# Reading the interface between a minibinder and a bacterial response regulatory domain protein

An arginine stands out on the surface of our target, a bacterial response regulatory domain-containing protein: three side chains of a 66-residue minibinder gather around it, one forming a salt bridge. All structures and outcomes here are computed, with predictions standing in for measured affinities.

Target sequence: MSVPYGPILVVEDVPHVLELLEVTLRFKGYPVITARNGEEALEQVAREKPALIIADILMPRMDGFAMAHHLRKDPLTRQIPIIFLSATYVTPEDKQFALSLGAVRFMEKPIDTEEFLLTVAEILTSGAPSLPPPMQEREFYQGYRERLEQKLRHKNTQILRTERLLASLPEEQKPAFEALLKSAIADRDEIQRELDQLLQILDEWKASPPPQD

Starting binder: SVMPFRAMSHEQKIANLRVAMGVLEGMERDLLNAPNFDPDDPADKEMLELIRLQMVYVRNVRRALF

In silico complex, binder last:
Amino acid sequence: MSVPYGPILVVEDVPHVLELLEVTLRFKGYPVITARNGEEALEQVAREKPALIIADILMPRMDGFAMAHHLRKDPLTRQIPIIFLSATYVTPEDKQFALSLGAVRFMEKPIDTEEFLLTVAEILTSGAPSLPPPMQEREFYQGYRERLEQKLRHKNTQILRTERLLASLPEEQKPAFEALLKSAIADRDEIQRELDQLLQILDEWKASPPPQD
Amino acid sequence: SVMPFRAMSHEQKIANLRVAMGVLEGMERDLLNAPNFDPDDPADKEMLELIRLQMVYVRNVRRALF
Repeated sequence: MSVPYGPILVVEDVPHVLELLEVTLRFKGYPVITARNGEEALEQVAREKPALIIADILMPRMDGFAMAHHLRKDPLTRQIPIIFLSATYVTPEDKQFALSLGAVRFMEKPIDTEEFLLTVAEILTSGAPSLPPPMQEREFYQGYRERLEQKLRHKNTQILRTERLLASLPEEQKPAFEALLKSAIADRDEIQRELDQLLQILDEWKASPPPQD
Repeated sequence: SVMPFRAMSHEQKIANLRVAMGVLEGMERDLLNAPNFDPDDPADKEMLELIRLQMVYVRNVRRALF
């Protein structure tokens, strides 16, 4: 009865990871659709309701937390099971926030292919566990702001260290780290834009709280 | 313009992954040998872990293509 009838949506901004997940799932016969960020993921869901979403938490433009919140608010999509993937530097607070948003599983990178496929099969055939109630808007925006601030601090530390490294390297060794620095700055700027947008919502909400629904 | 990885042929994907691995191996070596590298500094540890994580993903994608 509850076996979903639809593709698996994989949401991942790193091309090599996205390819690994897609190829692994397709090899086992699963239909797969892909997205590179949360905004693209929501577009894919609007086109075709997936049976399962597998998403990286830390993504530019709309990370997994904001994506999950949007999906859980809409009755048409709120029950789609979500597996979050995490890098080793994701904090325990990030894990708890993910579970509060209704993630059915949280898996650490690098992905163990056998464990991954067993988890996917389990979720698709036995139905997801009961989900927590959708997070209230105030609770979500307060928690998400804190996550964005942590991401920003982390990215700033990465930038400063990479700049220090570049100052010590011979010219012939710099290009890869210069590319890393450029990417980190772009990520930092995107996180800042998301945070600015969120703060605007919080300011408007403080003046006129959103309705419950 | 730049061809996305997904659109590459099988041989193009293998070549792309080989180049990516070479870059990552060079970065690991250069970081470990940098005069100001500190194995006890959390930022240095994290940079090394990120490089090595990407190496694992590249290796695993290559394995999946065969």

That arginine, Arg161, belongs to a helical patch that includes target Leu165 and Phe177. The binder's two helices and N-terminal loop also cover a second region, around target His16, Glu19, Leu20, Lys109 and Pro110. Each variant is made from, and compared with, the best design so far, called the reference.

## F5Y

By the model's reckoning, F5Y binds about as well as the reference. Phe5, in the binder's N-terminal loop, rests against target His16 and Glu19, whereas tyrosine keeps only Glu19. The hydroxyl brings no apparent benefit, so Phe5 stays.

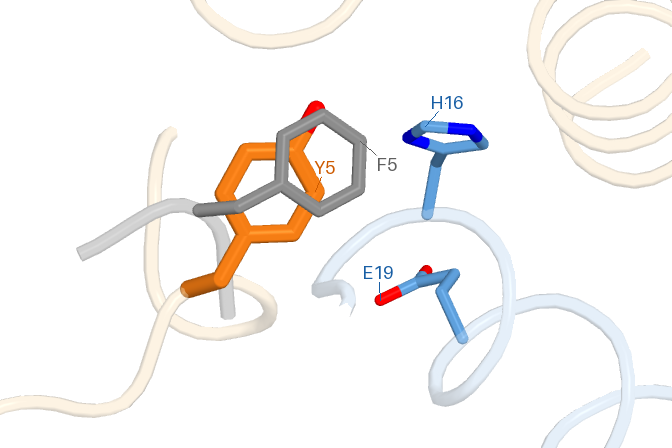
F5Y beside target His16 and Glu19, with the old side chain gray, the new one orange and target residues blue. Only one of the repeated predictions is pictured each time, with dashes for its possible hydrogen bonds; the discussion ignores those that don't recur across predictions.

## Y57E

Y57E is predicted to bind far more tightly than the reference. On binder helix 2, Tyr57 lies against target Val17, Lys109 and Pro110; glutamate retains only Val17, while binder Phe5 gains target Pro15. An acid may suit the neighborhood of Lys109 better than a bulky ring, although no salt bridge appears. This becomes the reference.

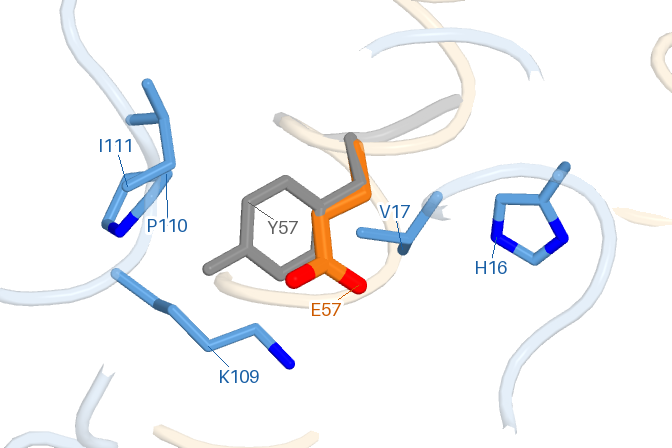
Y57E with target His16, Val17, Lys109, Pro110 and Ile111.

## L53D

The computed effect of L53D on binding is unfavorable. Leu53, on binder helix 2, covers target Lys109 and Pro110, but aspartate reaches only the proline, and binder Leu17 leaves target His16. Lost nonpolar surface is a plausible cause, and leucine stays.

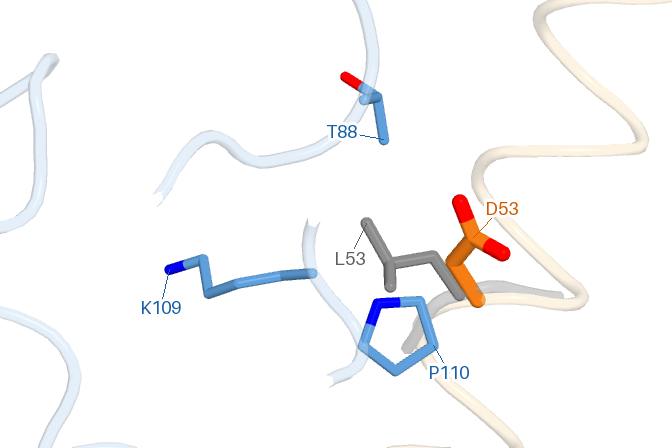
L53D near target Thr88, Lys109 and Pro110.

## N36F

N36F amounts to a large predicted setback. In the reference, binder loop residue Asn36 hydrogen-bonds to target Arg161, Ser168 and the backbone of Arg164. Phenylalanine instead leans on Arg164, Leu165 and Ser168, and binder Leu17 loses target His16. Packing apparently cannot repay the lost hydrogen bonds, so Asn36 is retained.

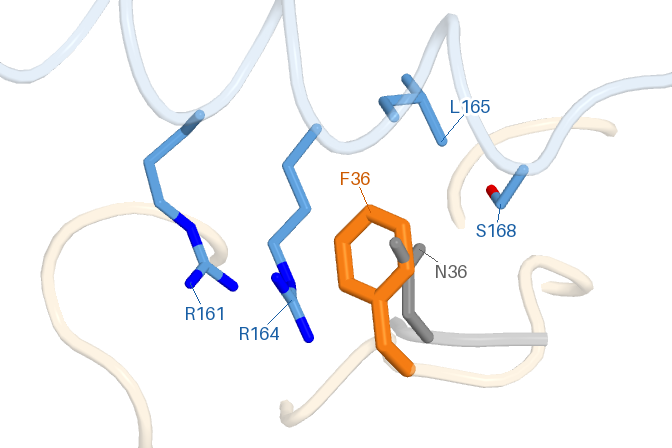
N36F among target Arg161, Arg164, Leu165 and Ser168.

## F37Y and E46D

With F37Y and E46D applied, binding is expected to improve. Binder loop residue 37 only grazes target Arg161 with either ring. On helix 2, the shorter Asp46 trades a hydrogen bond to target His154 for a marginal contact, and binder Leu17 loses target His16. These contacts do not explain the gain, and neither mutation can be credited alone. Both enter the reference.

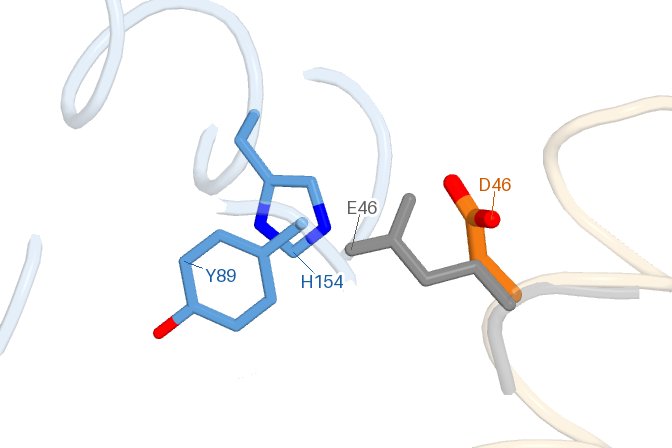
E46D with target Tyr89 and His154.

## N60D

Introduce N60D and modelled binding improves. Asn60, on binder helix 2, merely brushes target Leu20, Pro110 and Ile111, whereas aspartate settles against Leu20. Binder Arg6 gains a salt bridge to target Glu19, Val61 meets the same glutamate, and Leu17 recovers target His16. The benefit may come from better seating of this whole region. Asp60 is carried forward.

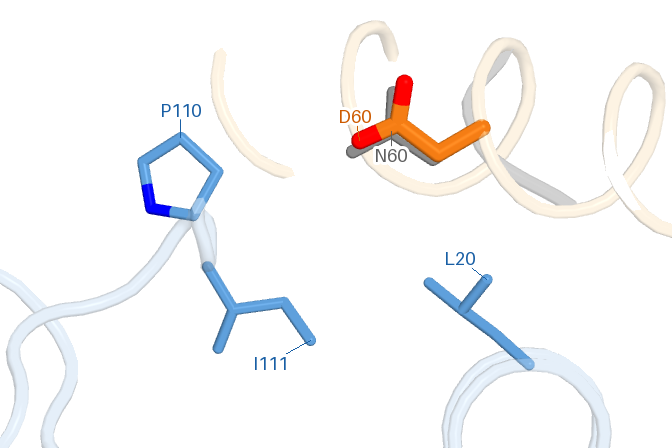
N60D beside target Leu20, Pro110 and Ile111.

## M27R and L65P

The model makes M27R with L65P a weaker binder than the reference. Met27, on binder helix 1, lies against target Ala176 and Phe177; in a different pose, arginine contacts Leu169 and hydrogen-bonds to the Ser168 backbone. Binder residue 65 moves from skimming target Glu19 to skimming Lys109 and Pro110. Lost hydrophobic packing or proline's disturbance of helix 2 could be responsible, and neither mutation is kept.

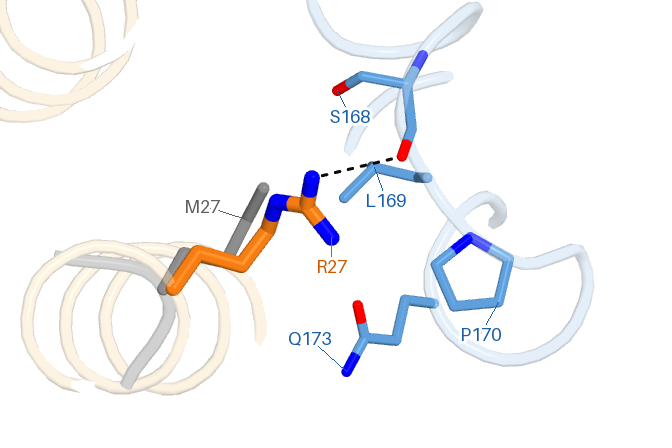
M27R with target Ser168, Leu169, Pro170 and Gln173, the old binder laid onto the new pose.

## L53W

L53W is predicted to bind far more loosely. Tryptophan still contacts target Lys109 and Pro110, and binder Asp46 gains packing against target His154. However, binder Phe5, Leu17 and Val61 lose target Pro15, His16 and Glu19, respectively, suggesting that the large ring pries this region away. The reference stands.

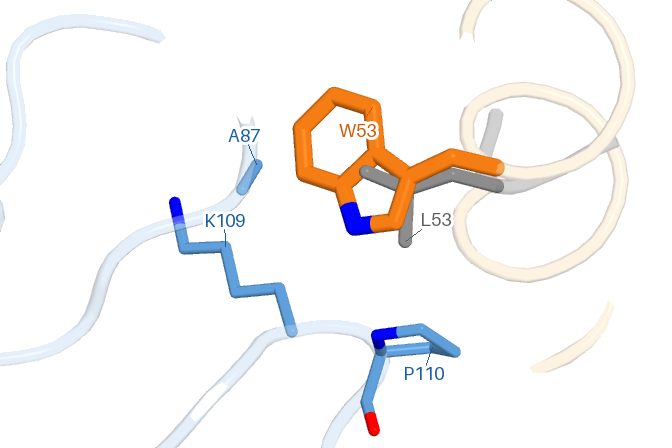
L53W near target Ala87, Lys109 and Pro110.

## E57F

The modelled effect of E57F is strongly unfavorable. Phenylalanine adds target His16 and Leu20 to the Val17 contact that glutamate makes. Elsewhere, the gain and losses match those of L53W, so added bulk on helix 2 may again unseat neighboring contacts. Glu57 stays.

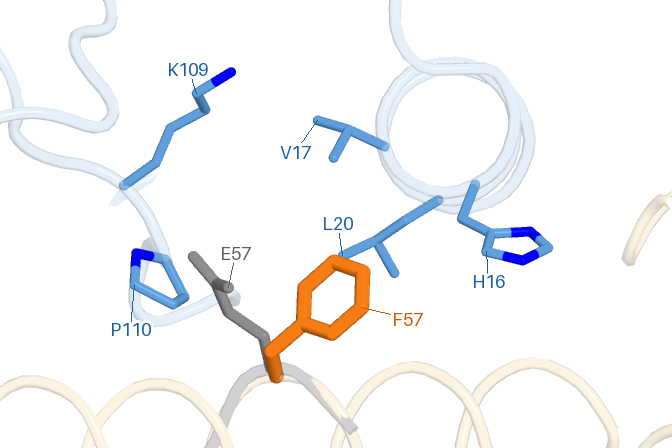
E57F with target His16, Val17, Leu20, Lys109 and Pro110.

## K13N and V58N

K13N with V58N is a major setback in the prediction. In the reference, Lys13 on binder helix 1 forms a salt bridge with target Glu19, and Val58 on helix 2 touches target His16. Asparagine offers neither the charge nor the nonpolar surface, but the variant cannot be placed reliably, so its contacts are unknown. Both mutations are dropped.

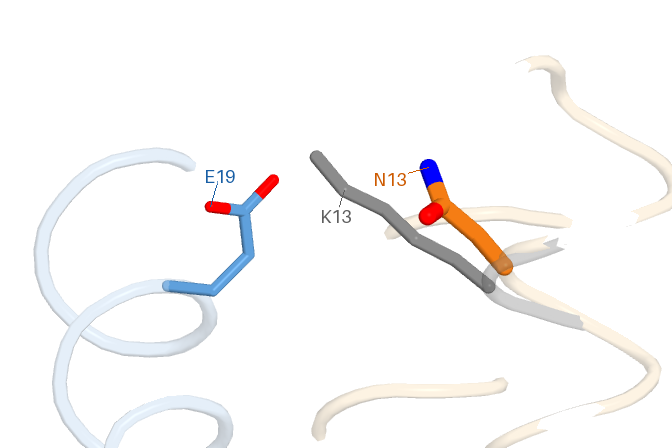
K13N near target Glu19, the variant laid onto the earlier design's pose.

## M47F

With M47F in place, expected binding is greatly reduced. Met47, on binder helix 2, fits among target Arg161, Thr162 and Phe177. Phenylalanine keeps Phe177 but exchanges the other two for Leu165 and Leu180. A rigid ring probably cannot follow the path of the flexible methionine, which is retained.

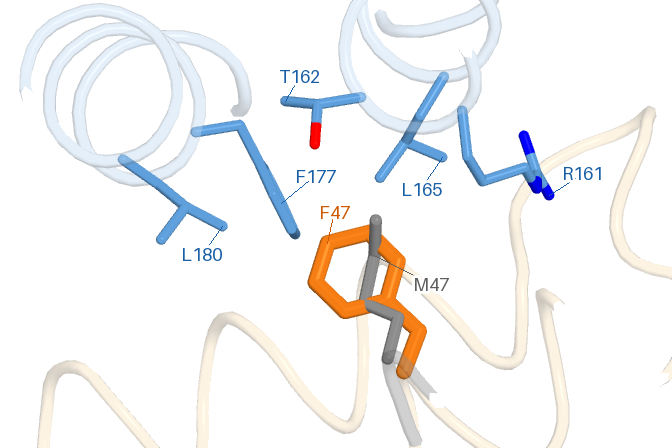
M47F among target Arg161, Thr162, Leu165, Phe177 and Leu180.

## R6M and E57R

Introduce R6M with E57R and predicted binding declines steeply. Binder loop residue Arg6 normally touches target Leu18 and forms salt bridges with Glu19 and Glu22, while Glu57 sits against target Val17. No trustworthy arrangement emerges for the variant. Removing one charge or reversing the other could be the cause, and the reference is unchanged.

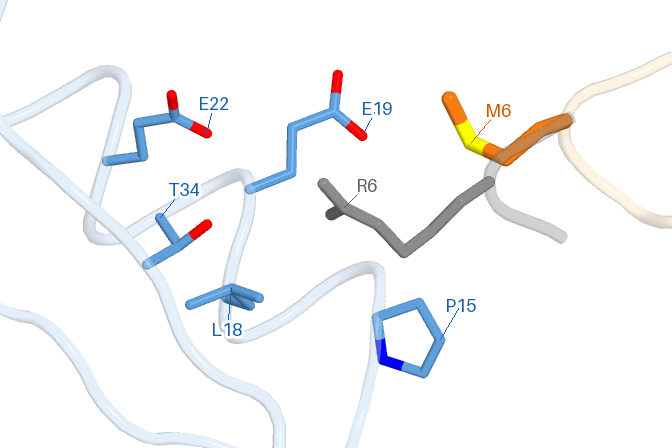
R6M with target Pro15, Leu18, Glu19, Glu22 and Thr34.

## L53D with Tyr37, Asp46 and Asp60 present

By the model's estimate, L53D in this background is a far weaker binder. The pose shifts, and residue 53 leaves target Lys109 and Pro110 for a salt bridge with Arg161. Binder Arg6 loses both its salt bridges, and Leu17 loses target His16. The new ion pair seems poor compensation, so Leu53 remains.

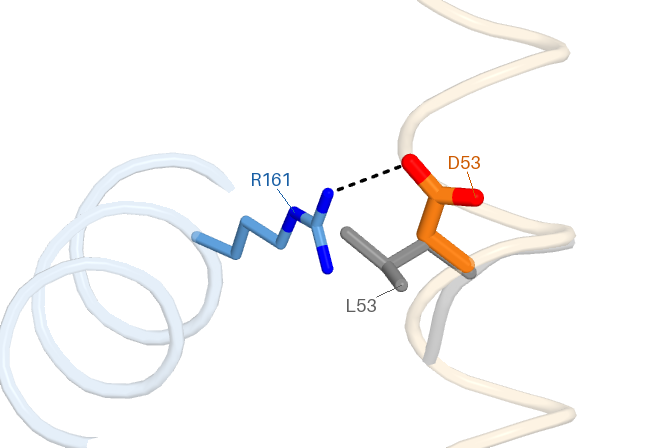
L53D with target Arg161, the old binder laid onto the new pose.

## L50A and E57Y

L50A with E57Y is computed to bind much more loosely. Leu50, on binder helix 2, lightly touches target Gln158 and Leu180; alanine has no consistent partner. Tyr57 adds target Leu20, Lys109 and Pro110 to Val17. Binder Asn16 and Asp41 gain polar interactions with target His16 and Arg164, but Phe5 loses target Pro15 and Arg6 its bridge to Glu19. This fits the poor showing of rings at 57, though Ala50 may contribute. Neither is kept.

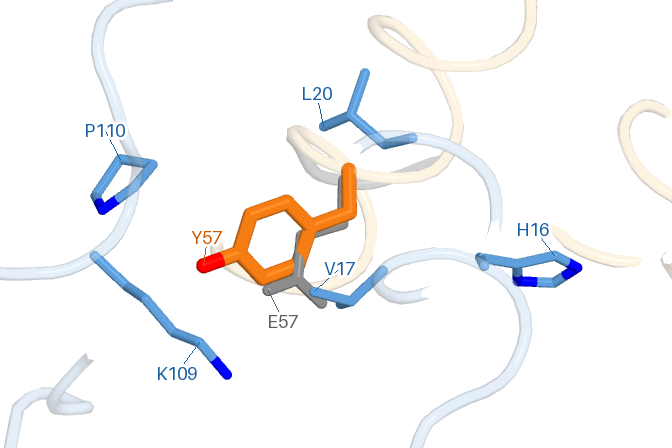
E57Y beside target His16, Val17, Leu20, Lys109 and Pro110.

## L65H

The predicted effect of L65H is unfavorable. At the end of binder helix 2, histidine turns a faint contact with target Glu19 into a hydrogen bond, while binder Leu17 loses target His16. That loss also accompanies the favorable F37Y and E46D pair, so the contacts offer no clear explanation. Leu65 stays.

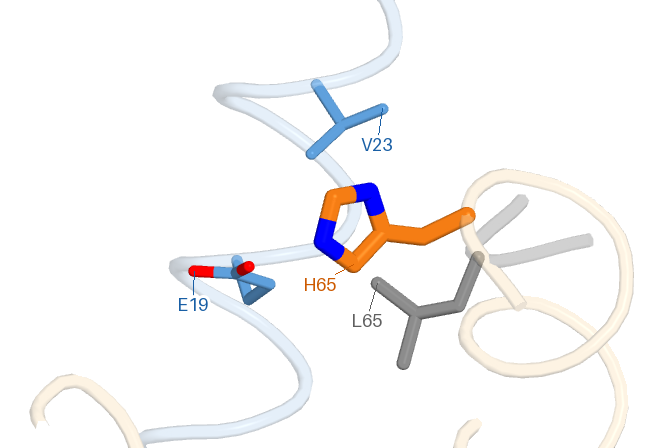
L65H near target Glu19 and Val23.

## L31W and L50N

L31W with L50N comes out as a large modelled setback. Leu31, on binder helix 1, touches target Leu165, and tryptophan spreads onto Arg161 and Phe177 too. Asn50 loses leucine's light contacts. Binder Met47 moves from target Arg161 and Thr162 to Gln158, and Arg6 loses its bridge to target Glu19. Tryptophan may crowd the methionine, but the mutations cannot be separated, and neither is adopted.

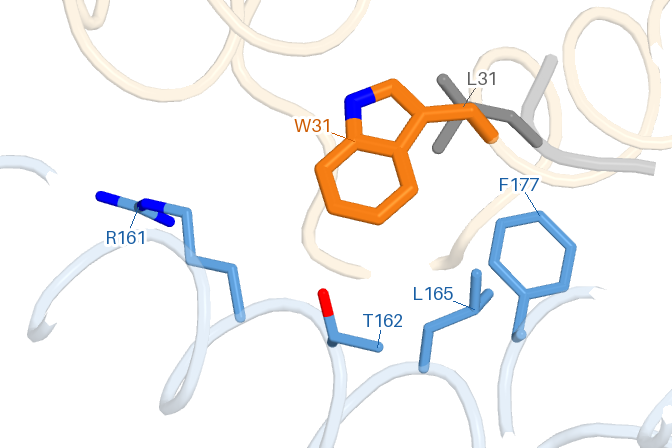
L31W among target Arg161, Thr162, Leu165 and Phe177.

## What this target wants from a binder

The best design combines F37Y, E46D, Y57E and N60D. It is predicted to bind far better than the start, with a confidently modelled interface.

Final binder: SVMPFRAMSHEQKIANLRVAMGVLEGMERDLLNAPNYDPDDPADKDMLELIRLQMVEVRDVRRALF

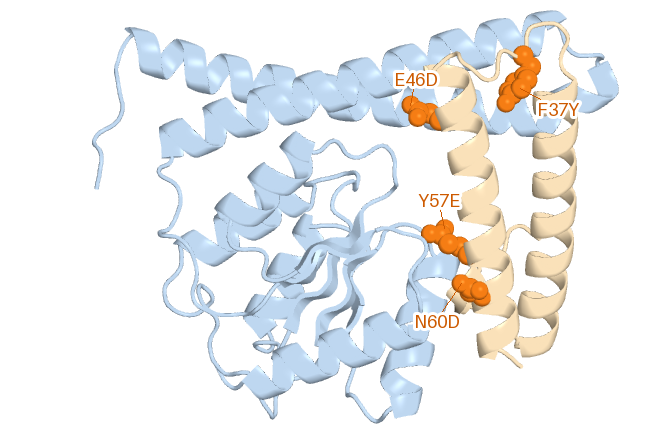
The final complex, with the target pale blue, the binder pale orange and side chains that differ from the start as orange spheres.

Around target Glu19 and Glu22, the predictions favor keeping the positive charges of binder Arg6 and Lys13, with nonpolar Phe5, Leu17, Val58 and Val61 surrounding target His16. They favor acids at binder positions 57 and 60, and a moderately sized hydrophobic residue, Leu53, alongside Val56 at the target's Lys109–Pro110 loop.

At the other patch, the favored binder pairs Asp44 with target Arg161 and covers target Leu165 and Phe177 with Met27, Leu31 and flexible Met47. Binder Asp46 and Glu49 hydrogen-bond to target His154 and Thr88 in the final model. Asparagine is preferred to phenylalanine at 36, although its hydrogen bonds are not evident in that model.

The predictions argue against the aromatic replacements tried at 36, 47, 53 and 57, aspartate at 53 and histidine at 65. They favor side chains that leave both regions seated together over those that add local contacts at their neighbors' expense.